Biochemist: The target is Lsr2 from Actinomycetes: MAEKVTVELVDDLDGSKAEESVSFGLDGVDYVIDLSADNAAALRDAVASYVGAARRTGGRKQRATRGGGAKAAGERDRNQEIRQWARTQGHQVSERGRIPQELVVKFQEAHAS

The starting minibinder is: GVEFEFRRFRITITRDDSDSNLYIAIFRYRDKNGRIRYKPVVTTDREELDRAKRKGKYRSRTVIHNGRTYEFVYIEVDSLDDQ

Computed backbone of the complex, before any changes:
Amino acid sequence: MAEKVTVELVDDLDGSKAEESVSFGLDGVDYVIDLSADNAAALRDAVASYVGAARRTGGRKQRATRGGGAKAAGERDRNQEIRQWARTQGHQVSERGRIPQELVVKFQEAHAS
Amino acid sequence: GVEFEFRRFRITITRDDSDSNLYIAIFRYRDKNGRIRYKPVVTTDREELDRAKRKGKYRSRTVIHNGRTYEFVYIEVDSLDDQ
């Protein structure tokens, strides 16, 4: 080997080699931390029981203002999903046109938890 | 050897007596579990670097040190399928 090249990301806790970046939120503030495999596993293990007991809320936002073309396609796919769900619930829903807001709200409430 | 910092990465080159330019592409990707990971690729082949730049949104920096040109590239990709 004529030349050796090492590329390292540094673990934010102990200065060892980091292998990943972990994102988390606490009290409405988002953080990102660079961690070794061992430290990333330790972080995930440390919060596992809290995650398991907690109620998941809105989760990762699908930002309407990001990616316009993909957004438009996703919006049509969501409408189709709402219609299919509504039919399984016994609601009469048209195959085209606007979905009644009542059904959109019911869909969101059924999938919020 | 020489040591560079590029976008939170520490890049160490223990021998720098080659005449070839050195290119280092660092891919940020999500693995199958959705975790953010990084993969470095080292090459002296300019076409390989240019292919890496085309795979995603990238940032780059060029440094000349002791007459040798180094180019570092950070590329964000959705997944890494180089098997």

Structural biologist: Nothing here is measured in a lab; every structure and outcome is a computed prediction.

Biochemist: The first mutant has lysine in place of the binder's Arg8 and phenylalanine in place of Asp16, both in loops. Arg8 touches target Leu9 and forms a salt bridge with Asp34; Asp16 has no steady partner. Is it likely stickier?

Structural biologist: No, likely less sticky. No reliable pose emerges, so neither swap can be singled out.

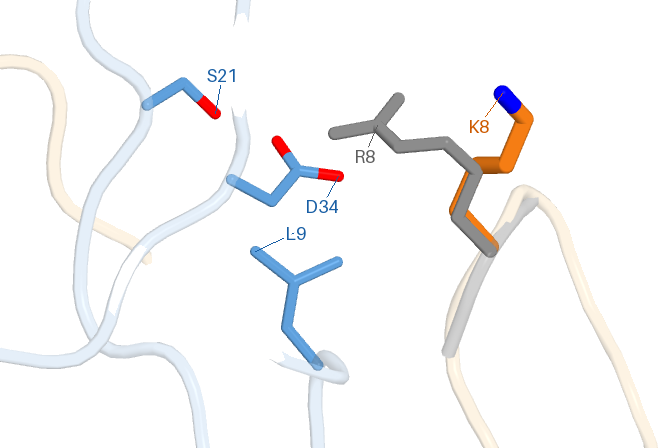
Lysine in place of Arg8 near Leu9, Ser21 and Asp34, with old side chain gray, new orange and target residues blue. The close-ups each come from a single predicted structure, whose polar contacts are dashed; some don't hold up in repeat predictions, and the text doesn't count them.

Biochemist: In the binder's second strand, Phe9 rests on target Val7 and Leu9, while Arg10 pairs with Glu8 by backbone and charge. With glutamine in place of Phe9 and tryptophan in place of Arg10: better, worse or tie?

Structural biologist: Predicted far worse, with uncertain placement. Losing both hydrophobic cover and a salt bridge may explain it.

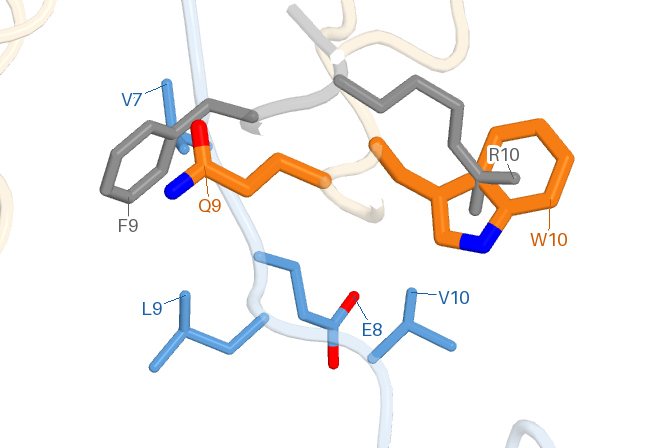
Glutamine at 9 and tryptophan at 10, near target Val7 through Val10.

Biochemist: Would histidine in place of Phe9 and aspartate in place of Ile11, which also contacts target Val7, hurt?

Structural biologist: Yes, likely badly, and the pose is unresolved. Aspartate could bury a charge against valine, though its effect isn't isolated.

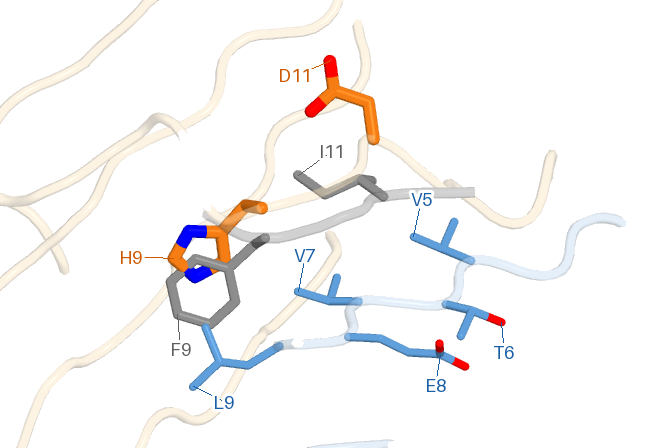
Histidine at 9 and aspartate at 11, near target Val5 through Leu9.

Biochemist: Does lysine in place of Arg8 add grip alongside valine in place of Ile26, a third-strand residue touching target Val7?

Structural biologist: No, predicted grip falls, without a dependable pose. Both lysine mutants lose, so lysine may mimic arginine's hydrogen bonding poorly, but each carries another swap.

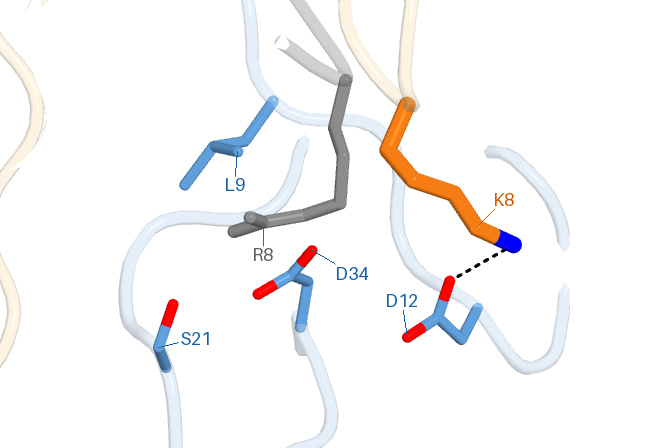
Lysine at 8, near target Leu9, Asp12, Ser21 and Asp34.

Biochemist: How would you tag alanine in place of Phe9 with aspartate in place of Thr12, whose backbone bonds to target Thr6?

Structural biologist: Worse, by prediction, with no clear docking. Alanine would leave the target's hydrophobic residues less covered, and aspartate generally suits strands poorly.

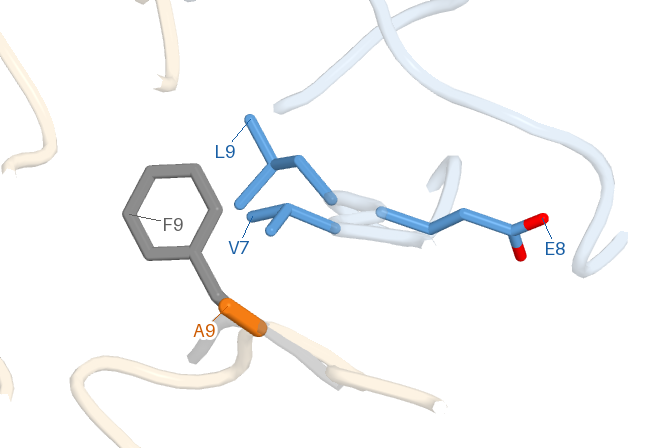
Alanine at 9, near target Val7, Glu8 and Leu9.

Biochemist: Further along that strand, Thr14 makes a backbone hydrogen bond with target Lys4. Is glutamate in place of Thr14 harmful?

Structural biologist: No, it should help. The bond stays, and glutamate also lies against Lys4. Its greater reach and opposite charge plausibly suit lysine, although no salt bridge appears. This becomes the parent sequence.

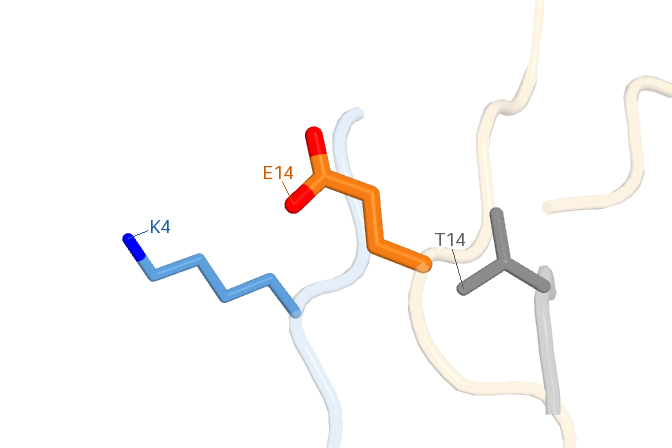
Glutamate at 14, beside target Lys4.

Biochemist: Back at the residues facing target Val7, Glu8 and Leu9, would glutamine in place of Phe9 and histidine in place of Arg10 be stickier?

Structural biologist: No, likely much less sticky, with no trustworthy pose. Glutamine recurs in a large loss, but again Arg10 changes too.

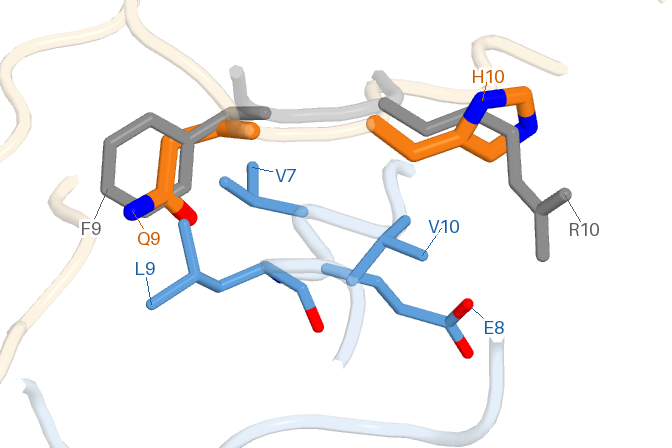
Glutamine at 9 and histidine at 10, near target Val7 through Val10.

Biochemist: Ile36, in the fourth strand, touches target Ser21 and bonds to its backbone. Your tag for arginine in place of Ile36?

Structural biologist: Predicted worse. Arginine only grazes target Glu20 and Ser21, and the backbone bond goes. Binder Arg37 and Tyr38 lose packing nearby, despite gains at Phe9 and Arg10. Branched isoleucine probably steadies this stretch better.

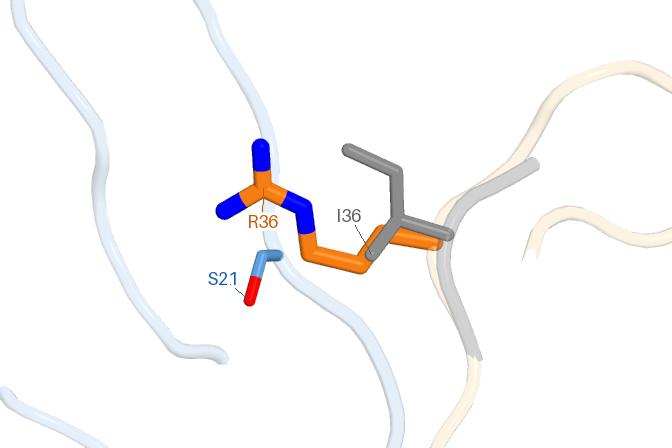
Arginine at 36, beside target Ser21.

Biochemist: Arg8 pairs with target Asp34, while third-strand Arg30 sits near the like-charged target Arg60. Do methionine in place of Arg8 and glutamine in place of Arg30 hurt?

Structural biologist: Yes, likely severely, leaving the pose uncertain. Methionine offers aspartate no good hydrogen bond, which might outweigh any relief of repulsion.

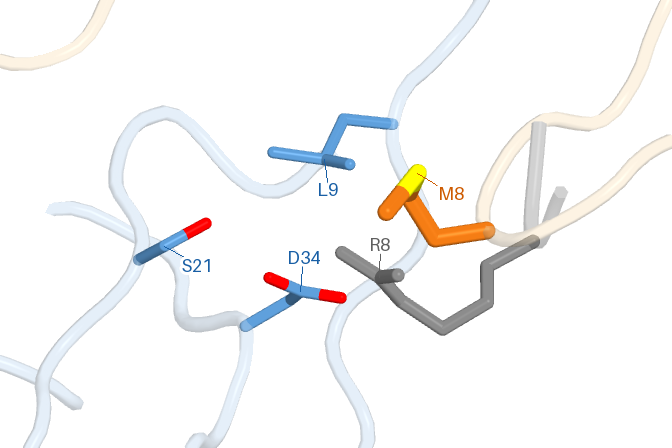
Methionine at 8, near target Leu9, Ser21 and Asp34.

Biochemist: Take leucine in place of Phe9, over target Val7 and Leu9, and phenylalanine in place of third-strand Leu22, which brushes target Glu3 and Val5. Stickier?

Structural biologist: No, predicted far weaker, with no settled arrangement. Hydrophobicity alone may not suffice at 9, or the added bulk at 22 may interfere.

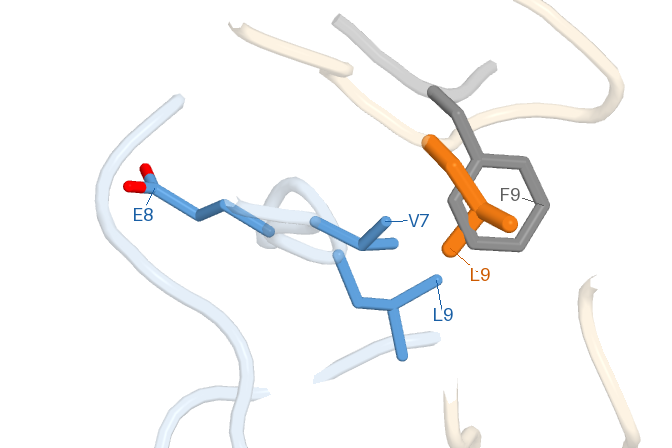
Leucine at 9, near target Val7, Glu8 and Leu9.

Biochemist: Now histidine in place of Phe9, with glutamate in place of Arg59, a fifth-strand residue lacking steady target contact. Better, worse or tie?

Structural biologist: Predicted far better, making this the parent sequence. Histidine covers target Val7 and Leu9 and adds Glu8. Binder Arg8 gains a backbone bond to target Val10 and a salt bridge to Asp12; Arg10 meets Val10, while Ile24 leaves Val5. A flat, polar ring may suit this partly acidic strand, which points to aspartate as the earlier histidine mutant's problem. Glu59 finds no partner but lowers the binder's positive charge, so either swap could contribute.

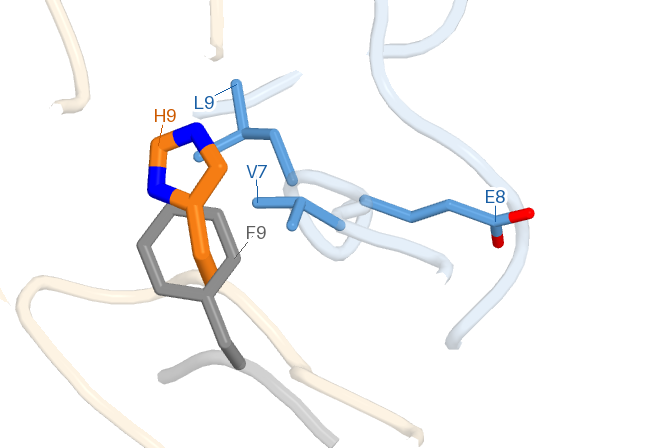
Histidine at 9, near target Val7, Glu8 and Leu9.

Biochemist: Would valine in place of Ile11, against target Val7, and alanine in place of Thr12, paired with Thr6, do damage?

Structural biologist: No, the interaction probably stays the same. Both contacts survive, though binder Ile24 slips off Val7. A smaller hydrophobe seems adequate at 11, and the bond at 12 needs only backbone. We keep the parent sequence.

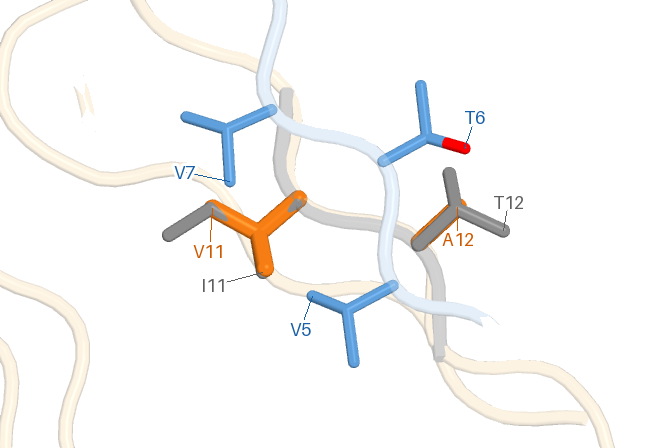
Valine at 11 and alanine at 12, near target Val5, Thr6 and Val7.

Biochemist: Fourth-strand Arg35 lies against target Arg44 despite their like charges. Is aspartate in place of Arg35 stickier?

Structural biologist: No, likely far less sticky. Aspartate loses Arg44 and sits near the negative target Glu20. Binder Ile24, Arg37 and Tyr38 lose contacts, though Arg10 gains some. The swap apparently trades useful packing for a new repulsion.

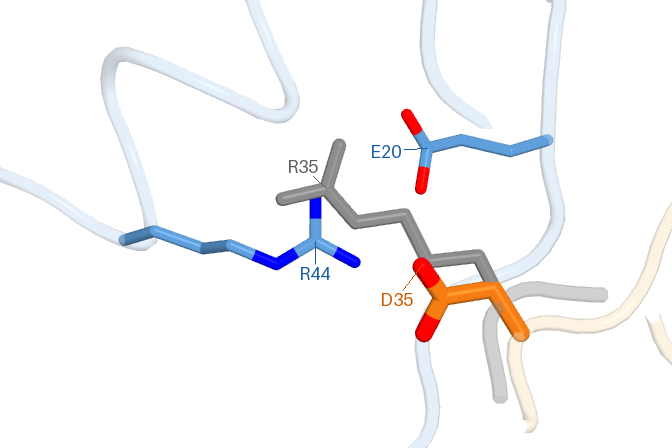
Aspartate at 35, with target Glu20 and Arg44.

Biochemist: Neither first-strand Phe6 nor fifth-strand Arg61 steadily contacts the target. How do you tag methionine in place of Phe6 with glutamate in place of Arg61?

Structural biologist: Worse, as modelled. Neither new residue engages. Binder Arg8 loses its bridge to target Asp12, while Arg10 and Leu22 gain contacts, so the cause is unclear.

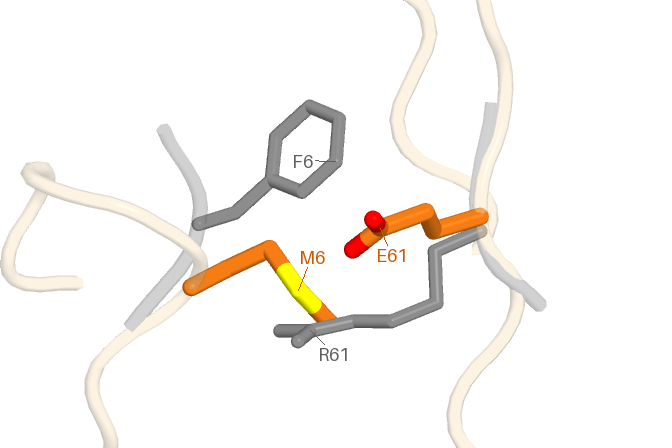
Methionine at 6 and glutamate at 61, with no target residue close enough to draw.

Biochemist: Third-strand Asp31 and terminal Gln83 also lack steady partners. Would glutamine in place of Asp31 and glutamate in place of Gln83 hurt?

Structural biologist: Yes, they likely do. Neither gains a partner, and the contacts offer no explanation.

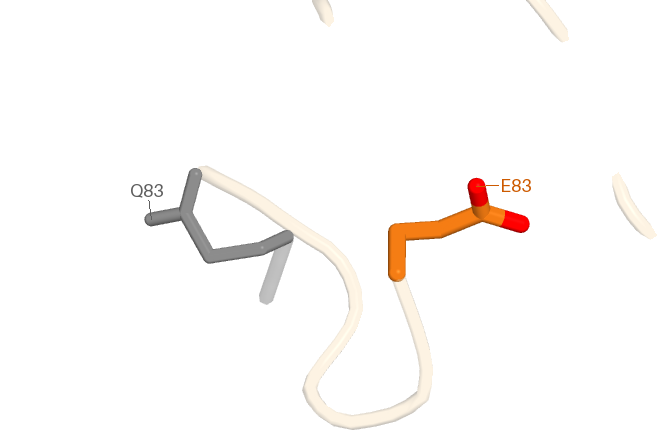
Glutamate at 83, with no target residue close enough to draw.

Biochemist: Arg8 now bonds to target Val10's backbone and bridges Asp12 and Asp34; Asp16 skims target Glu3. Would asparagine in place of both Arg8 and Asp16 be stickier?

Structural biologist: Yes, likely stickier, so this becomes the parent sequence. The pose shifts. Asn8 keeps the backbone pairing, adds another bond to Val10's backbone and hydrogen-bonds to both aspartates, suggesting that geometry matters more than charge. Asn16 still only skims Glu3 but may ease repulsion, so the credit can't be divided.

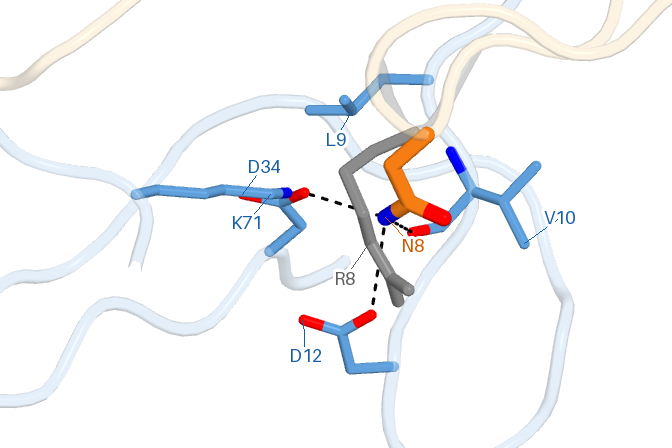
Asparagine at 8, near target Leu9, Val10, Asp12, Asp34 and Lys71.

Biochemist: Loop residue Lys57 touches Glu75 in a target helix. Your tag for tyrosine in place of Lys57?

Structural biologist: A predicted tie. The pose moves and tyrosine finds no steady partner, so that contact seems dispensable. The parent sequence stands.

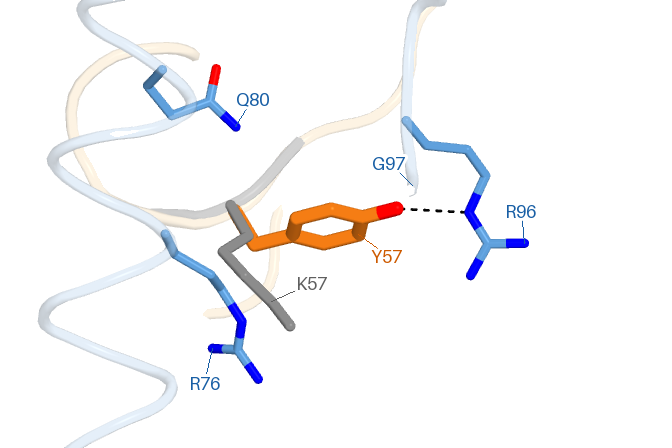
Tyrosine at 57, near target Arg76, Gln80, Arg96 and Gly97.

Biochemist: Second-strand Ile13 rests on target Glu3 and Val5. Is leucine in place of Ile13 detrimental?

Structural biologist: No, probably no change, so isoleucine stays. Leucine only lightly touches target Glu3, Lys4 and Val5, suggesting some tolerance in shape here.

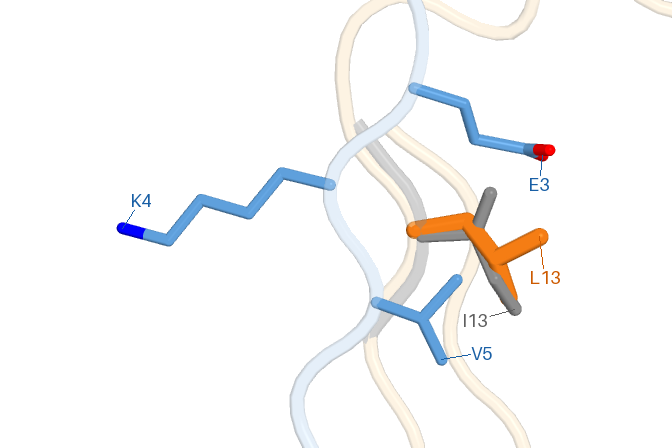
Leucine at 13, near target Glu3, Lys4 and Val5.

Biochemist: Would tryptophan in place of the unengaged Phe6, plus serine in place of Asn16 at the fringe of target Glu3, be stickier?

Structural biologist: No, likely unchanged. The pose shifts and serine hydrogen-bonds to Glu3, while tryptophan stays unengaged. Such a peripheral bond may add little. Neither swap is kept.

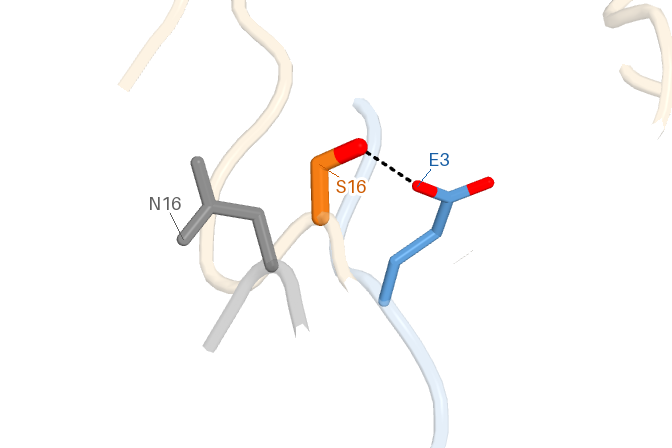
Serine at 16, beside target Glu3.

Biochemist: Which design comes out best?

Structural biologist: The one with Asn8, His9, Glu14, Asn16 and Glu59. Its modelled interface is confident, and it is predicted to bind far better than the start: GVEFEFRNHRITIERNDSDSNLYIAIFRYRDKNGRIRYKPVVTTDREELDRAKRKGKYESRTVIHNGRTYEFVYIEVDSLDDQ

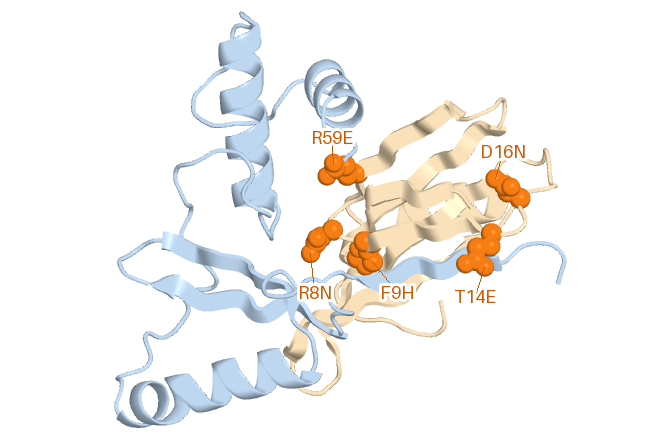
The final complex, target pale blue and binder pale orange, with side chains that differ from the start as orange spheres.

Biochemist: What does this target want from a binder?

Structural biologist: The predictions favor backbone pairing of binder positions 8, 10, 12 and 14 along target Lys4 to Val10. They favor asparagine at 8, bonding to target Asp12 and Asp34, a ring such as histidine at 9, and glutamate at 14 beside Lys4. Hydrophobic side chains at binder 11, 13, 24, 26, 40 and 42 cover target Val5 and Val7. A second patch, Arg35, Ile36, Arg37 and Tyr38, holds target Glu19 to Ser21 and Arg44.

They disfavor aspartate at 35 and arginine at 36. Less certainly, because those swaps come in pairs, they disfavor lysine or methionine at 8, losing the ring at 9, replacing Arg10, and aspartate at 11 or 12.